Designing a minibinder against peptide-methionine (R)-S-oxide reductase

A tryptophan on a loop, close in sequence to a cysteine, is the most distinctive residue of this site on a eukaryotic peptide-methionine (R)-S-oxide reductase. The surface around it is largely made of loops and mixes nonpolar patches with charged side chains. Nothing here has been tested in an assay: the structures and all effects on binding are a model's predictions.

Target sequence: MSYPVEKSDEEWQAVLSKEQFRVLRKQGTEAPYTGKYDKHMPSEGVYTCAGCDAPLYKASHKFKSGCGWPAYFDNIPGAVTRHTDSTLGMQRTEIVCSNCGGHLGHVFKGEGYPTPTDERHCVNSVSMKFSPEDKIVDKAQAQPAGAQTAEGSQPTESKV

Starting binder sequence: PTPEERRLARLFERSARLVERRDAEPGNEEIEREVALTSLAIVRLPIEMRPKSPIGIEQARASLDVAKLVLSSEEIAELEAELAEIIADYLR

This is the structural model for those sequences.
Amino acid sequence: MSYPVEKSDEEWQAVLSKEQFRVLRKQGTEAPYTGKYDKHMPSEGVYTCAGCDAPLYKASHKFKSGCGWPAYFDNIPGAVTRHTDSTLGMQRTEIVCSNCGGHLGHVFKGEGYPTPTDERHCVNSVSMKFSPEDKIVDKAQAQPAGAQTAEGSQPTESKV
Amino acid sequence: PTPEERRLARLFERSARLVERRDAEPGNEEIEREVALTSLAIVRLPIEMRPKSPIGIEQARASLDVAKLVLSSEEIAELEAELAEIIADYLR
């Protein structure tokens, strides 16, 4: 699958920290409870991809899950792409940035949290940056050029 | 909370402090090793306890991923096999 933003591993390593590269480009997961956005609960603002700055989640999407990673019940429309992966015999739904393909984490369904959706996007803090009060991401233009169902089968995340 | 849950919480707190130091000192191999060793202790505790929740499984899986820095291929395979067994029991 190709994305609107593509770089070689060497190019990514030149602009990402070692931990960012391990997570965004090599599908690593940050240690639980260690991310700077884990307990971060702002009233406004937008979380963007640490690799390409594409908007991913609004502050209003964030909720407290207690799982050890930032949790979101929804995403900016078109911002994330889903893929099925399987590790240790368990099938999971991976989510990646639709603009650069950077690994964000996984989405889980049906857990019973008191949120507007039946989903928990469990996202690595290291995959994101935060923009307080940045109006350029409020335009509902969360469909980067690659926001289509090329892979991952379901671009279904548009929620209001 | 149980004594095991308190021990796990202390390990997570230690991990958070070490990661903060790691981020402040990029490339410090000693700190990176300490993060990995703490993550190894974190993954071993849930294996002993046989975690009963998806969240516990995901926390153990993530901790193993970080611990790999200090593990041989044989040790990784052994721990992955133990986690896979726990996951299979959970999915039953």

The binder has 92 residues and four helices. Helix 3 lies across the target's W69, C67 and the loop from T29 to Y33. Helix 1 meets target P32, Y33 and T34, helix 2 forms a salt bridge to target K18, and helix 4 rests against target L88 and M90. Each design is made from the best one so far, called the template, and compared with it.

Problem: The first design puts lysines into helices 1 and 3 with V19K/R61K. What happens to predicted binding?

Solution: It is much weaker, and the starting design remains the template. Binder V19 rests against target T34, whereas K19 finds no lasting partner. Binder K61 loses the arginine's packing against target R92 but stays near its positive charge. The salt bridge from binder R22 to target E19 also goes. Either substitution could be responsible.

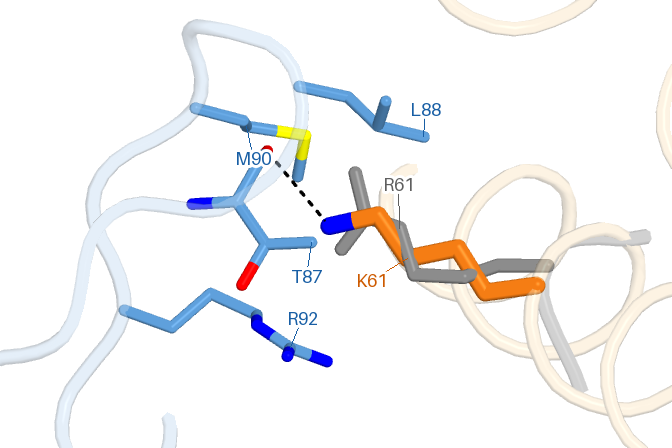
R61K is shown with the old side chain in gray, the new one in orange, and target T87, L88, M90 and R92 in blue. These views use one predicted model apiece and draw its polar contacts as dashes; a bond that most other predictions lack is treated as absent in the text.

Problem: What does F12Y, which adds a hydroxyl to a ring in helix 1, do?

Solution: It is predicted to strengthen binding, and this design becomes the template. Both rings lie against target P32 and Y33, a natural setting for an aromatic side chain. No new hydrogen bond to the target appears, so the contacts do not explain the gain.

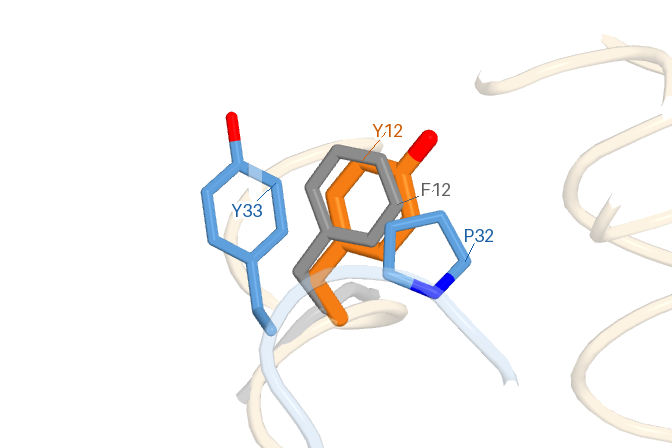
F12Y is shown beside target P32 and Y33.

Problem: P54L/L69P removes a proline from helix 3 and places another in a loop. How does the pair fare?

Solution: It is computed to be favorable, and both substitutions are carried forward. Binder P54 has no stable contact, but L54 reaches target M90 and F108, although binder I57 loses touch with M90. Binder position 69 has no regular partner before or after. Leucine covering a nonpolar patch is a plausible cause, but neither substitution is tested alone.

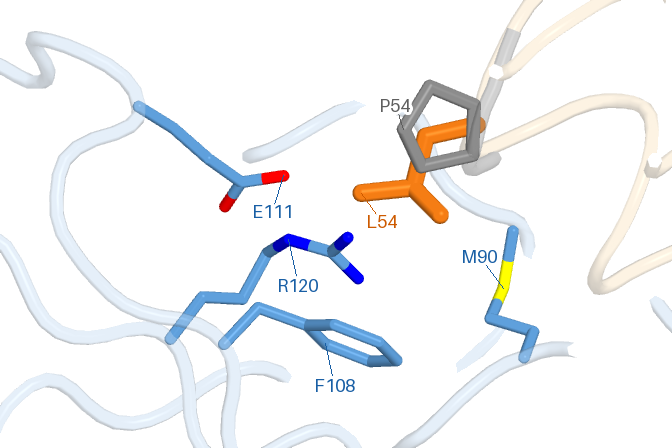
P54L is shown with target M90, F108, E111 and R120.

Problem: With those changes in place, what follows from Y12F, restoring the original ring in helix 1?

Solution: Predicted binding is much weaker, so Y12 stays. Phenylalanine holds on to target Y33 but loses P32. The salt bridges from binder R22 and E32 to target E19 and K18 disappear, while new contacts form with target T34 and R120. Such scattered changes suggest that the binder shifts as a whole.

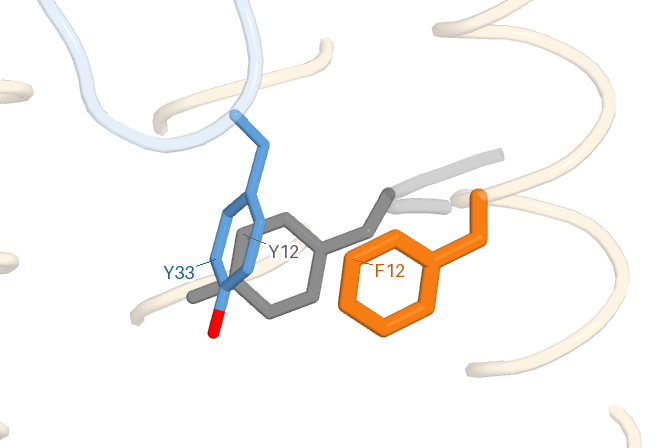
Y12F is shown near target Y33, with the old binder superimposed on the new pose.

Problem: D65Y trades a small acid in helix 3 for an aromatic ring. Does the exchange help or hurt?

Solution: It is computed to be strongly unfavorable, and D65 is retained. The aspartate forms a salt bridge with target R22 and a hydrogen bond to the backbone of target T29. Tyrosine hydrogen-bonds to that arginine and lies against target G28 and T29, but offers no negative charge. Binder A62 also loses contact with target T29 and P32, so the ring may be pushing the helix away.

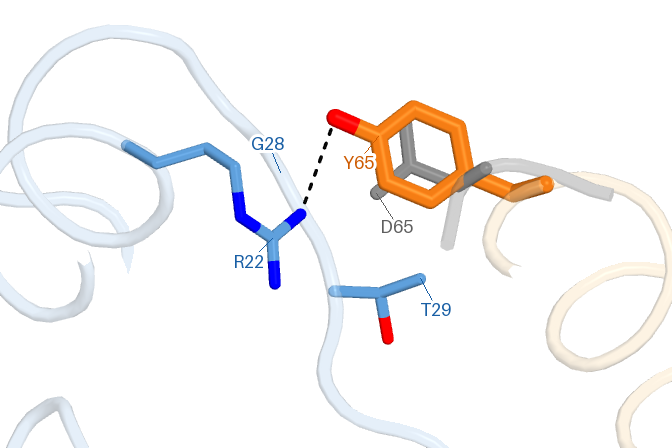
D65Y is shown with target R22, G28 and T29.

Problem: What is the effect of P46F, which replaces a proline in helix 2?

Solution: Predicted binding is stronger, and F46 joins the template. Neither residue makes a consistent contact with the target, so the interface offers no direct explanation. An effect on the binder's own fold is possible.

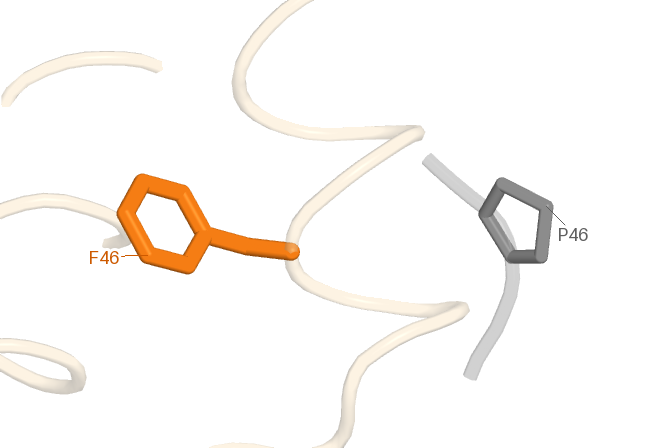
P46F is shown with the old binder superimposed on the new pose and no target residue near enough to draw.

Problem: How does the design respond to Q59Y in helix 3?

Solution: The substitution is predicted to weaken binding and is dropped. Glutamine fits against target P32, Y33 and W69, with hydrogen bonds to Y33 and the backbone of C67. Tyrosine keeps all of this and adds packing against C67, but binder A62 loses target P32. The larger side chain may gain its contact at a neighbor's expense.

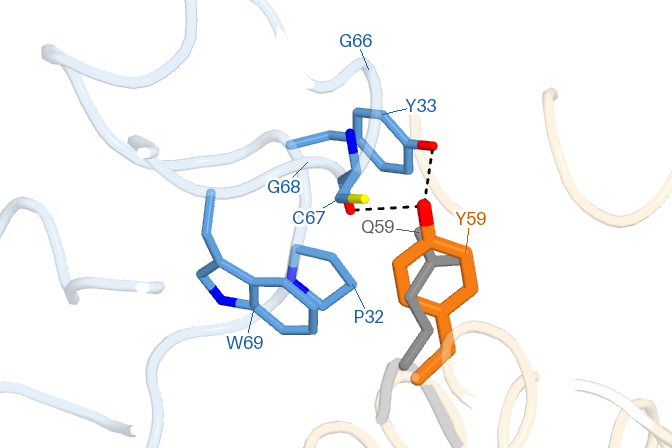
Q59Y is shown among target P32, Y33, C67 and W69.

Problem: S15T adds a methyl group in helix 1. Does it matter?

Solution: Predicted binding is about the same, and the template keeps S15. Serine and threonine both only graze target A31 and T34, probably too lightly for a methyl group to count.

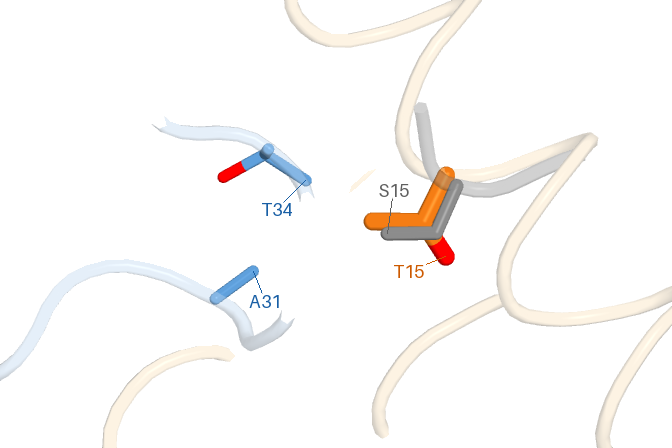
S15T is shown beside target A31 and T34.

Problem: One residue along, A16K introduces a long, charged side chain. What is the result?

Solution: The change is computed to be roughly neutral and is not adopted. Like alanine, lysine merely brushes target Y33 and T34. Its charged end may simply stay in solvent.

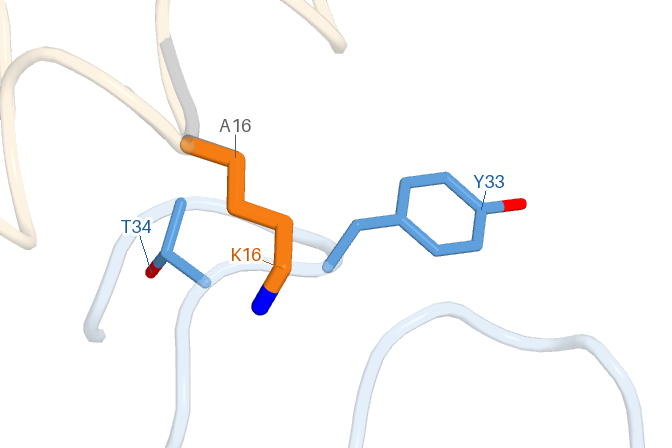
A16K is shown beside target Y33 and T34.

Problem: What comes of A84V, a larger nonpolar residue in helix 4?

Solution: Predicted binding hardly moves, so A84 stays. Alanine already touches target L88, and valine does the same without reaching a new partner.

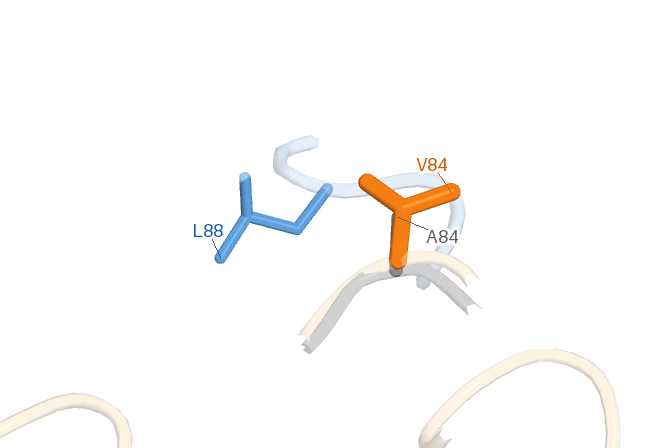
A84V is shown with target L88.

Problem: A62W/L83Y places aromatic rings in helices 3 and 4. How does this design compare with the template?

Solution: Its predicted binding is far weaker, and neither substitution is kept. Binder W62 retains alanine's contacts with target T29, P32 and W69 and adds A31, while binder Y83 meets target L88 as leucine does. Elsewhere, binder E32 loses its salt bridge to target K18, and binder R22 and Q59 lose packing against target E19 and Y33. Tryptophan may wedge the surfaces apart, though its effect cannot be separated from that of L83Y.

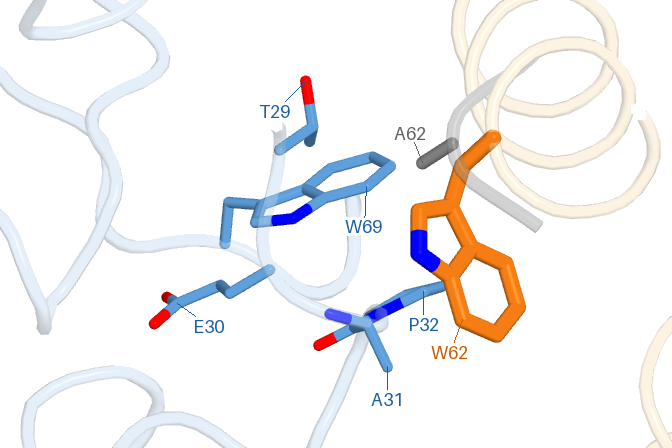
A62W is shown with target T29, A31, P32 and W69.

Problem: Y12F/A62G trims a hydroxyl from helix 1 and a methyl from helix 3. What is the combined effect?

Solution: Predicted binding is essentially unchanged, and the template stands. Binder G62 loses target P32 and only skims T29 and W69. Binder F12 keeps both target P32 and Y33 this time. Since Y12F alone is strongly unfavorable in the earlier prediction, its cost seems to depend on context. Either G62 or the F46 acquired since then could account for the difference.

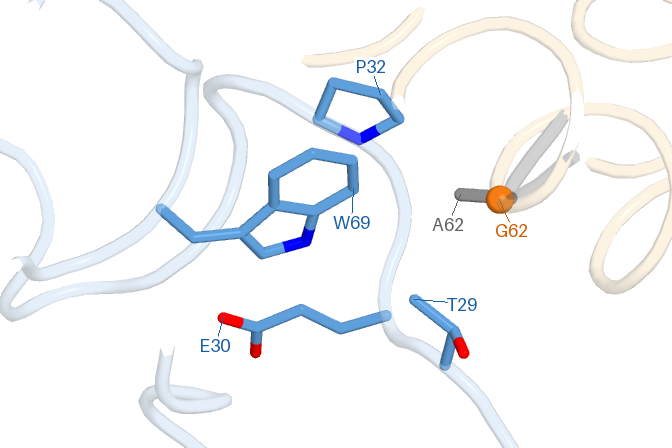
A62G is shown with target T29, E30, P32 and W69.

Problem: What happens when E58W swaps an acid in helix 3 for tryptophan?

Solution: The swap is computed to be unfavorable, so E58 remains. In the template, glutamate forms a salt bridge with target R92 and leans on F108. Tryptophan touches target T87, M90, R92 and F108 but cannot pair with the charge. Binder R61 loses its hydrogen bonds to target T87, and binder L54 moves from target F108 to M90. Broader packing apparently fails to repay the lost polar interactions.

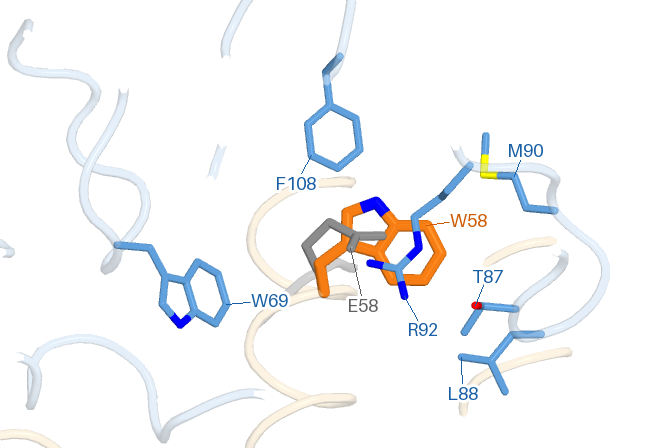
E58W is shown among target W69, T87, M90, R92 and F108.

Problem: A62N puts a polar amide into helix 3. Which way does the prediction go?

Solution: Binding is predicted to weaken, and alanine is retained. Asparagine keeps target T29 and W69 but loses P32, while binder D65 gains packing against T29. An amide is probably a poor match for the nonpolar rings here. Together with the glycine and tryptophan designs, this suggests that binder position 62 is best kept small.

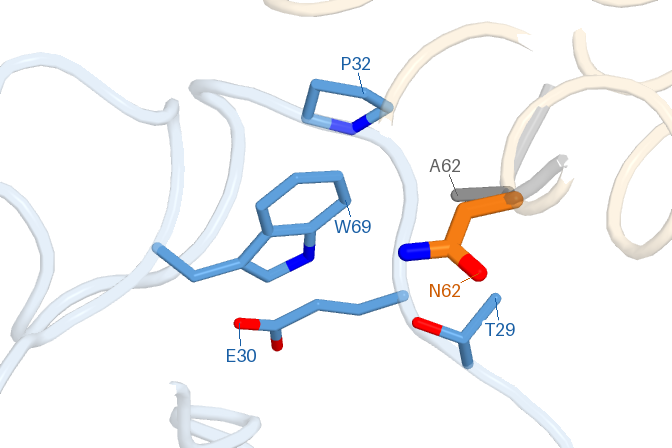
A62N is shown with target T29, E30, P32 and W69.

Problem: R22K exchanges one positive side chain for another in the binder's helix 1. What does that do?

Solution: It makes little difference to predicted binding, and the template keeps arginine. Binder R22 lies against target E19 and forms a salt bridge with it, whereas lysine scarcely reaches it. This bridge seems to contribute little, as is common for charge pairs exposed to water.

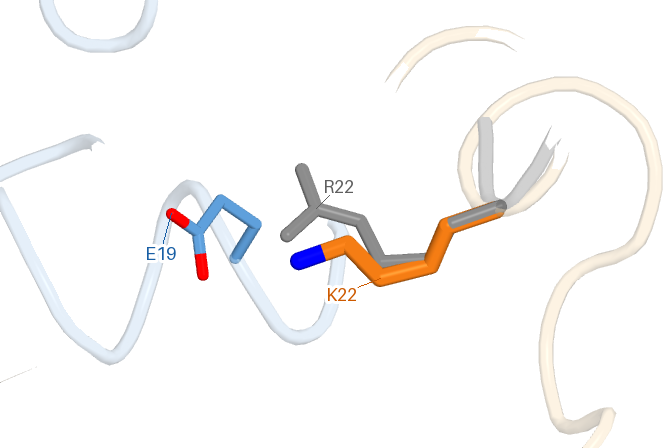
Binder R22K is shown with target E19.

Problem: How does E58P, a proline in helix 3, affect the design?

Solution: It is predicted to weaken binding greatly and is discarded. Proline touches target W69 but gives up glutamate's salt bridge to R92 and its contact with F108. Binder L54, I55 and A62 lose target F108, C67 and P32, respectively. Both replacements at position 58 remove the charge, and proline may do further harm by distorting the helix, since it lacks a backbone amide hydrogen.

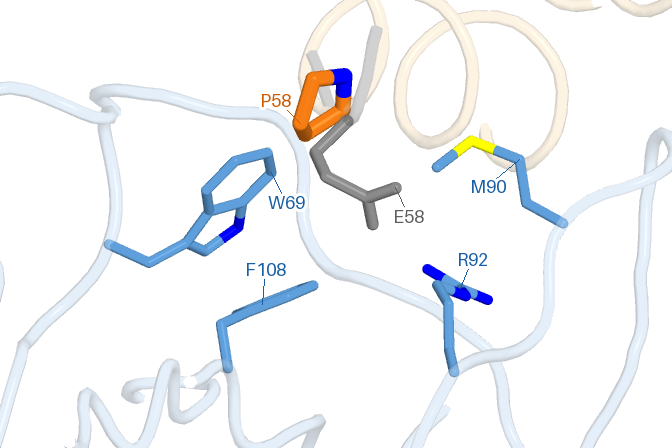
E58P is shown with target W69, M90, R92 and F108.

The best design overall carries F12Y/P46F/P54L/L69P. Its predicted binding is much stronger than that of the starting design, and its interface is modelled with confidence.

Final binder sequence: PTPEERRLARLYERSARLVERRDAEPGNEEIEREVALTSLAIVRLFIEMRPKSLIGIEQARASLDVAKPVLSSEEIAELEAELAEIIADYLR

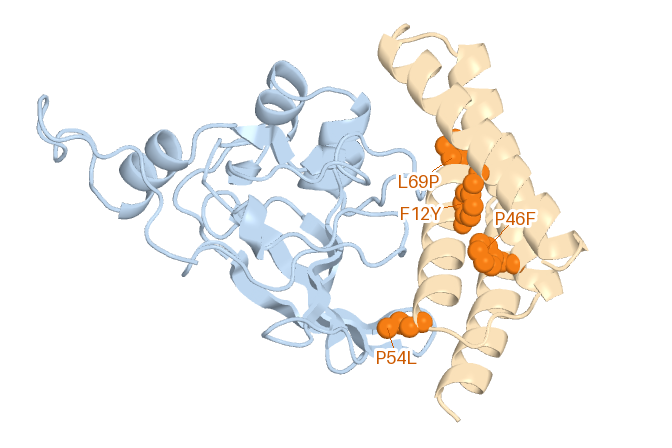
The final complex is shown with the target in pale blue, the binder in pale orange, and side chains that differ from the start as orange spheres.

The predictions favor a binder whose helix 3 fits closely across the site. They favor glutamate at 58 facing target R92, aspartate at 65 facing target R22 and the T29 backbone, glutamine at 59 bonding to target Y33 and the C67 backbone, and a small residue at 62 against target P32 and W69. Leucine at 54, beside target F108, is favored together with proline at 69. Phenylalanine at 46 is favored without any lasting target contact.

On the flanks, the preferred design has tyrosine at 12 against target P32 and Y33. It retains valine at 19 on target T34, arginine at 61 bonding to target T87, and a largely nonpolar face of helix 4 over target L88 and M90. The substitutions tried at binder positions 15, 16, 22 and 84 make little predicted difference. The predictions argue against removing the acids at 58 and 65, placing proline at 58, introducing lysines at 19 and 61 together, and putting large rings along helix 3 from 58 to 65, even when those rings touch more of the target.